User: The target is xanthine phosphoribosyltransferase from Oceanospirillales.

Target sequence: MAEAADHQGSYHQEMHISWEEFHRDARALAEMLKDREWKGMLAITRGGLGPATVLSRELDITHVDTICITSYDHQDQGELQLLKSISLEDGGEGWLVVDDLVDTGKTIQLVKEILPQAHVAALYAKPKGEDMADTYLTRVDQKCWVFFPWEE

Starting minibinder: MSLKEMIELLEKALASKLTKEQYKAVINKAYDNYDPDEIDESTAADDDLFKRLMKKLIRKARQ

This is the structural model for those sequences.
Amino acid sequence: MAEAADHQGSYHQEMHISWEEFHRDARALAEMLKDREWKGMLAITRGGLGPATVLSRELDITHVDTICITSYDHQDQGELQLLKSISLEDGGEGWLVVDDLVDTGKTIQLVKEILPQAHVAALYAKPKGEDMADTYLTRVDQKCWVFFPWEE
Amino acid sequence: MSLKEMIELLEKALASKLTKEQYKAVINKAYDNYDPDEIDESTAADDDLFKRLMKKLIRKARQ
């Protein structure tokens, strides 16, 4: 399958990201974040784990943890549930929260309710959720399906 | 079609052995009914599940 130079494959409804493209993009995102010292990093699981791997090394952040948010908690309530977090001072000031893609922004909305001072970064953001990301590398069309290399 | 009804549609399709064209038809039907503007706190988890199921179905349609 042919791959577009801007992370879009040969099909206009899907974008398939290679490991090499992912690494390049994560490093580019890290460059956008280097003007500041970070106290630590939180990956939103699972999507944030890949970017966090690269970003923690590029930004020299050694305190890396996760936020675990689930879509199912046995009750079929339709609400996202926070399963695991970390207690941070000052609403997370100085902390970097990382995800791979911000779609509708509802995951980030939950994160910001508990960490209102944390900085949220993502590789890609769609129009519906882009205002929830404090930093993102590339805007992606709302109807585009993004497949990260660990999802292939 | 509601989000929960779309999820049921996708789950049935994933449990079936369909042709590539049949998988594509299910994908298109679900996506034509999907409205990201209607997602709120009460449906955010269903939205997440819907997207995960859609990705699984899209992969099956490619194989």

Model: The structures and binding effects discussed here are all predicted, not measured.

User: What does Y31N+E41Q do? Binder Tyr31 rests on target Trp145 and hydrogen-bonds to the Lys143 backbone, while binder Glu41 hydrogen-bonds to target Gln109.

Model: Computed binding goes down. Asn31 hydrogen-bonds to target His12 and Trp145, and Gln41 to Asp103, Cys144 and Val146. The binder shifts, and its Ala45 loses contacts with target Ser71 and Gly78, which may outweigh the new bonds. The starting design remains the parent.

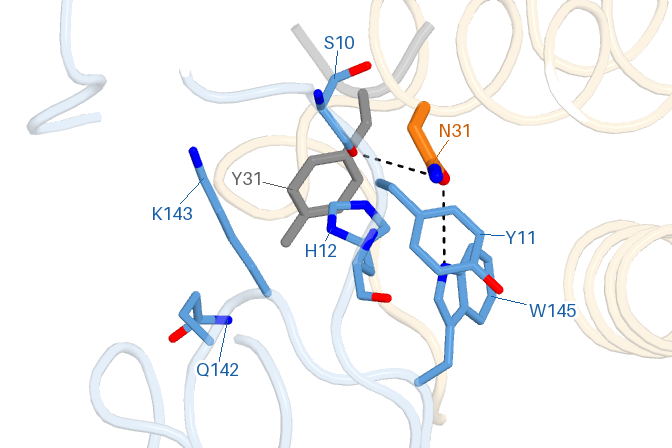
Y31N near target His12, Lys143 and Trp145, with the old side chain gray, the new one orange and target residues blue. In every panel, a dashed line is a polar contact in that particular model; the text follows the consensus of the predictions, so the two can differ.

User: And N28Y? Asn28, in the binder's second helix, has no lasting target contact.

Model: Computed binding holds about level, so the parent stays. Tyr28 lies against target His12, apparently adding little.

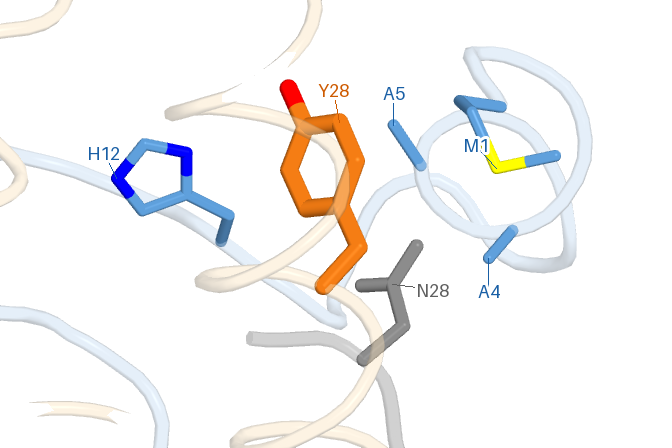
N28Y with target Ala4, Ala5 and His12.

User: What about E41R+L49E? Binder loop residue Glu41 bonds to target Gln109, while Leu49, in the third helix, has no regular partner.

Model: Computed binding goes down sharply. No reliable bound arrangement emerges, so contacts cannot show which charge change matters.

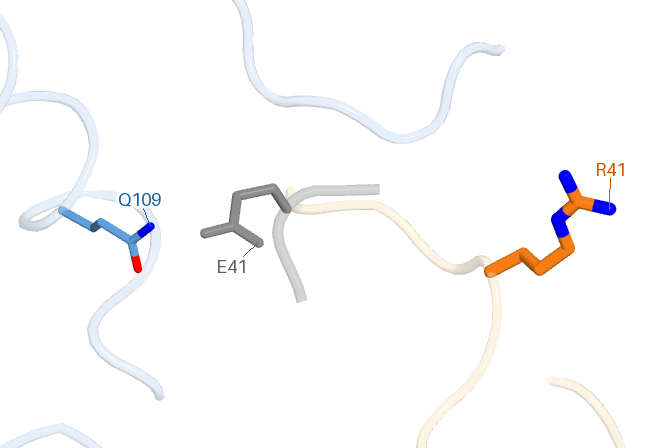
E41R overlaid on the parent's pose, beside target Gln109.

User: Suppose we pair N28Y+Y31N, changing the binder's unengaged Asn28 and the Tyr31 that meets target Lys143 and Trp145?

Model: Computed binding goes up substantially, and this mutant becomes the parent. Tyr28 contacts target His7 and Asn31 hydrogen-bonds to Trp145, although binder Arg59 loses its bond to the target's Glu151 backbone. Since N28Y alone changes little, the small polar Asn31 probably supplies the gain, at least alongside Tyr28.

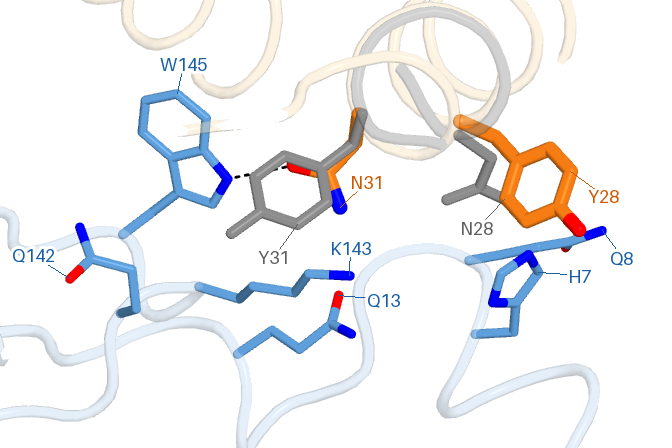
N28Y+Y31N with target His7, Lys143 and Trp145.

User: How does S42L fare? Binder loop residue Ser42 grazes target Gln77, Gly78 and Glu79.

Model: It sends computed binding far down, leaving the binder's placement uncertain. A bulky hydrophobic group may fit poorly beside this polar target loop.

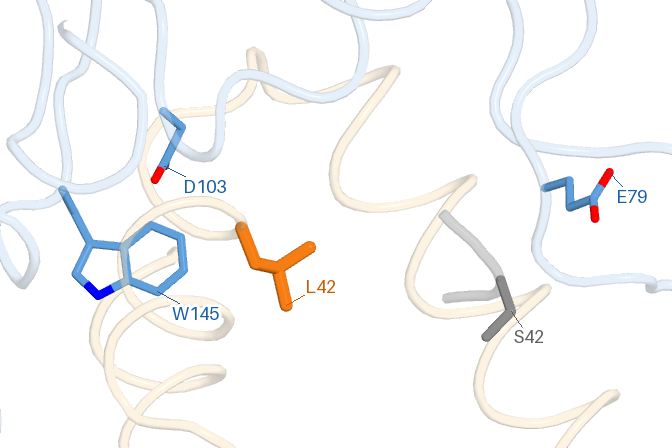
S42L overlaid on the parent's pose, with target Glu79, Asp103 and Trp145.

User: And A44T? Ala44, in the binder's third helix, nestles against target Leu80 and Lys106 and shares a backbone hydrogen bond with Gly78.

Model: Computed binding goes down steeply, with no dependable pose. Threonine's branched side chain may crowd this close backbone approach, and it also favors helices less than alanine does.

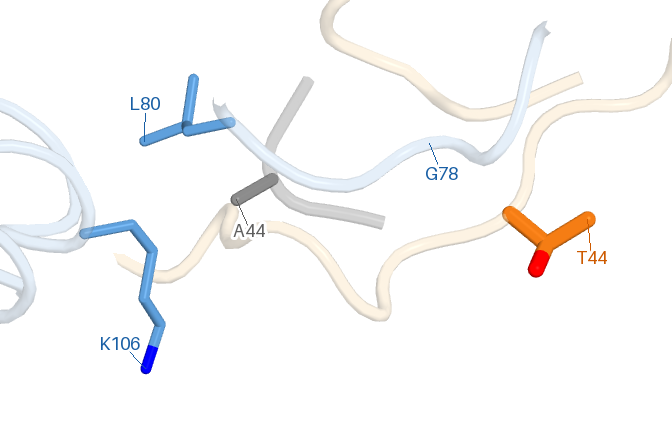
A44T overlaid on the parent's pose, with target Gly78, Leu80 and Lys106.

User: What happens with D37E+D46P? Binder Asp37 forms a salt bridge with target Lys128, and binder Asp46 brushes Gly78.

Model: Computed binding goes down a long way. Glu37 bonds to Lys128 through its backbone instead, and Pro46 presses on Gly78. The binder moves, costing its Ala44 and Ala45 contacts with target Gly78, Leu80 and Ser71. Either the lost bridge or proline's constraint on the helix could be responsible.

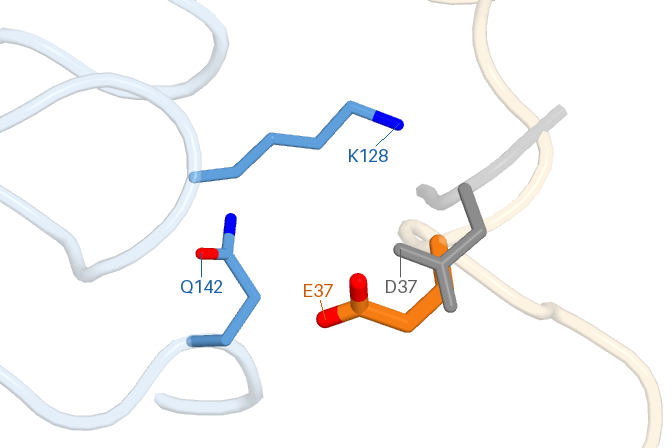
D37E with target Lys128 and Gln142.

User: What of E41Y+K55V? Binder Glu41 meets target Gln109. Binder Lys55 lies across Trp145 and Phe147, bonds to the Val146 backbone and pairs with Glu151.

Model: Down goes computed binding, by a wide margin, and the complex is poorly defined. Valine lacks lysine's reach and charge, a plausible cause, though Tyr41 may contribute.

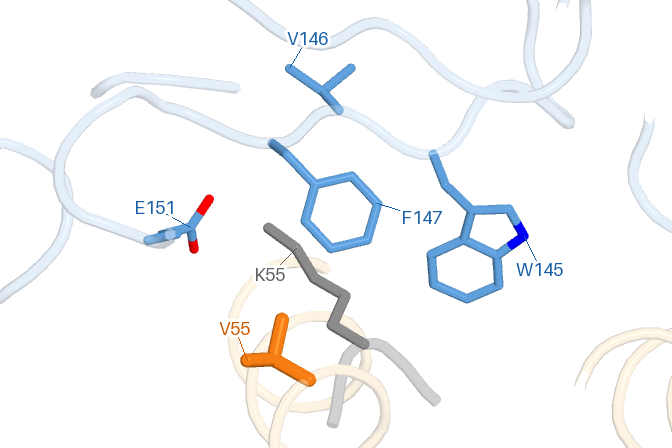
K55V overlaid on the parent's pose, with target Trp145, Val146, Phe147 and Glu151.

User: And E41R+K55G, replacing those same two binder residues?

Model: Computed binding goes down heavily. Arg41 gains a salt bridge with target Glu113, but Gly55 only skims Phe147. The new charge pair probably cannot repay the loss of lysine's packing and polar bonds.

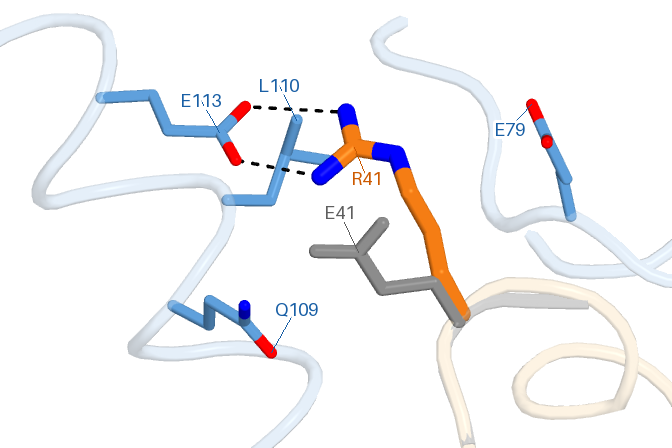
E41R with target Gln109 and Glu113.

User: How about A44V+R52K? Binder Ala44 sits against target Gly78, Leu80 and Lys106, and binder Arg52 hydrogen-bonds to Ser71.

Model: Computed binding goes down greatly. The binder repositions, with Val44 on target Trp145 and Lys52 lacking a steady partner. Its Glu41 and Ala45 also lose hydrogen bonds. Crowding at position 44 would agree with A44T, but the two replacements are not separated here.

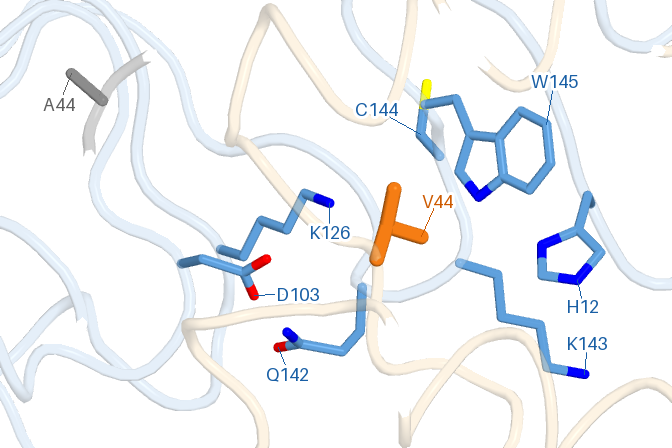
A44V with the parent overlaid on the new pose, near target Asp103 and Trp145.

User: What follows from F50L+R59F? In the binder's third helix, Phe50 lightly touches target Trp145 and Arg59 leans on Phe147.

Model: This pair takes computed binding far down. There is no trustworthy pose, so contacts leave the cause unexplained.

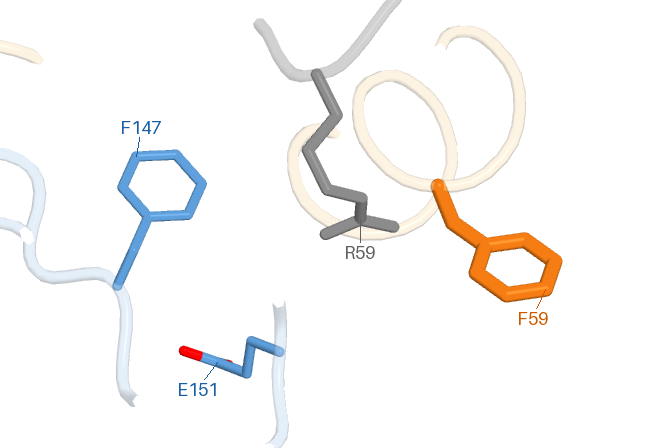
R59F overlaid on the parent's pose, with target Phe147 and Glu151.

User: And Y34L+D47E? Binder Tyr34 just reaches target Thr104, to which binder Asp47 hydrogen-bonds.

Model: Computed binding goes down severely, and the binder finds no clear placement. Leucine might alter the binder's loop, or the longer glutamate might misplace the bond to Thr104.

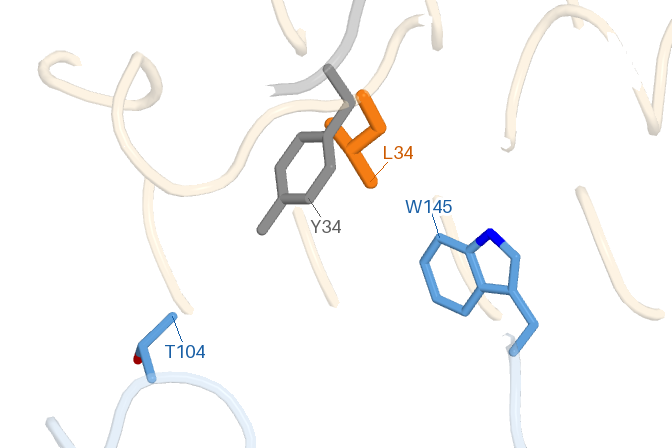
Y34L with target Thr104 and Trp145.

User: What about Y34F+I58T? Binder Tyr34 grazes target Thr104, while binder Ile58 packs against Glu14, Trp145 and Phe147.

Model: Computed binding goes down sharply. Phe34 has no persistent contact, Thr58 keeps only Phe147, and binder Lys51 stops packing against target Asp103, though binder Lys55 gains packing with Glu151. Reduced hydrophobic cover may matter, as may the missing tyrosine hydroxyl.

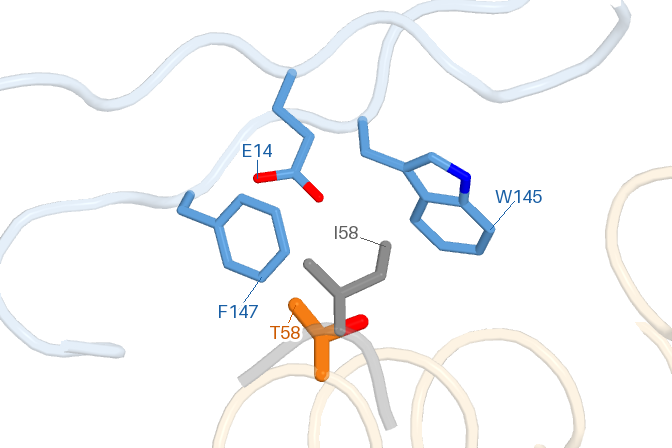
I58T with target Glu14, Trp145 and Phe147.

User: What does D32N do? Asp32, in the binder's second helix, makes glancing contact with target His7.

Model: Computed binding goes up, making this mutant the parent. Asn32 has no stable target partner, so contacts do not explain the gain. Removing a negative charge might ease repulsion from the target's acidic residues.

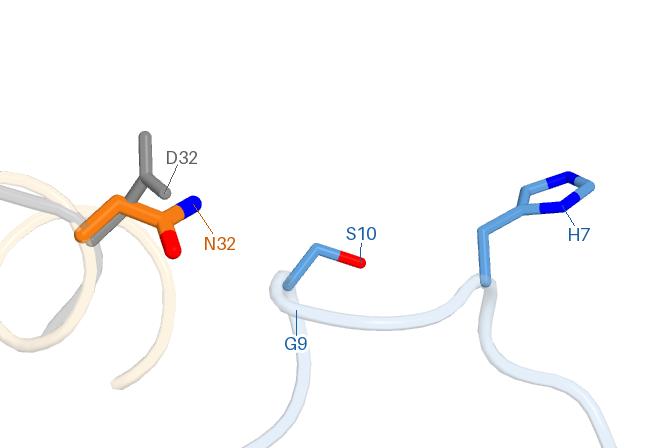
D32N with target His7, Gly9 and Ser10.

User: And I58A? In this parent, binder Ile58 covers target Trp145 and Phe147.

Model: Computed binding goes down a great deal. Ala58 reaches only Phe147, as threonine does, suggesting that this position needs enough hydrophobic bulk to span both rings.

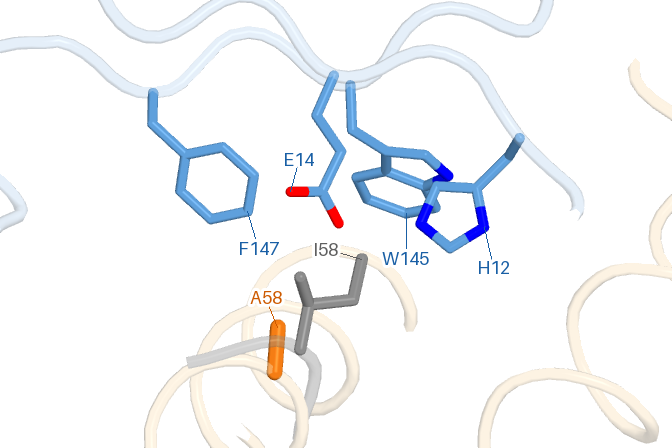
I58A with target Glu14, Trp145 and Phe147.

User: How does Y34A fare? Binder Tyr34 still only brushes target Thr104.

Model: Computed binding goes down steeply, without a convincing bound structure. So faint a contact hardly explains that; tyrosine may instead support the binder's own loop.

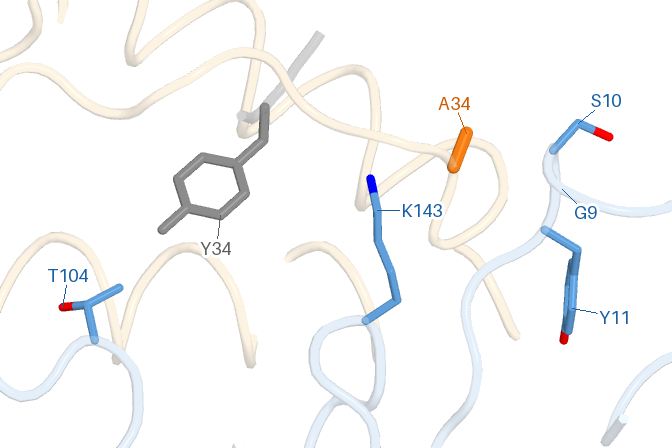
Y34A overlaid on the parent's pose, with target Tyr11, Thr104 and Lys143.

User: What about Y28L+L49N? Binder Tyr28 now has no steady target contact, and binder Leu49 skims target Ser71.

Model: Computed binding goes far down, and the pose is unresolved. As with L49E, a polar residue replaces leucine, perhaps disturbing the binder's packing, but neither replacement appears alone.

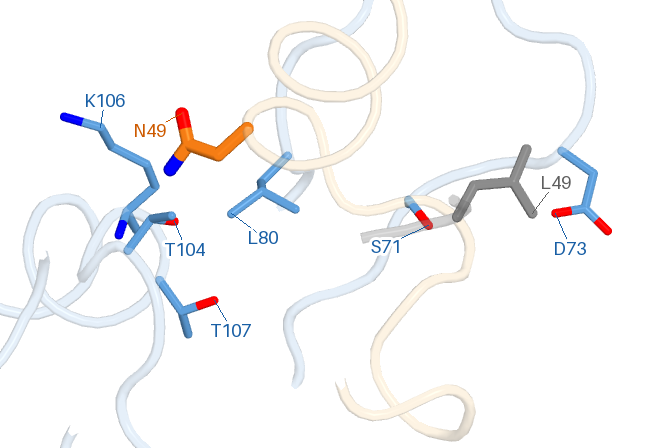
L49N overlaid on the parent's pose, with target Ser71, Asp73 and Leu80.

User: Which design is best overall, and what does this target want?

Model: The best carries N28Y+Y31N+D32N, with computed binding far above the start and a confidently predicted interface.

Its sequence: MSLKEMIELLEKALASKLTKEQYKAVIYKANNNYDPDEIDESTAADDDLFKRLMKKLIRKARQ

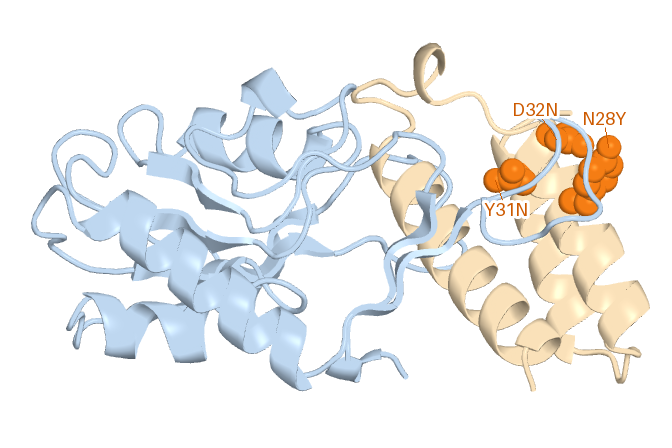
The final complex, with the target pale blue, the binder pale orange and the changed side chains as orange spheres.

The predictions favor an interface carried by the binder's third helix. At one end, small Ala44 and Ala45 bring its backbone against target Gly78. In the middle, polar side chains find partners: binder Asp47 with target Thr104, Asp48 and Arg52 with target Ser71, and Lys51 with target Asp103. Further along, binder Met54, Lys55 and Ile58 cover the target's aromatic patch at Trp145 and Phe147. Position 58 appears to need hydrophobic bulk, and position 55 a long, positive side chain that also reaches target Glu151.

Elsewhere on the binder, the predictions favor Asn31 bonding to target Trp145, accompanied by Tyr28, neutral Asn32 and a loop that retains Tyr34 and the Asp37 salt bridge. They disfavor leucine at 42, branched side chains at 44 and trimming 34 or 58. Replacing Glu41, Leu49 or Lys55 also looks risky, though that evidence comes only from paired replacements.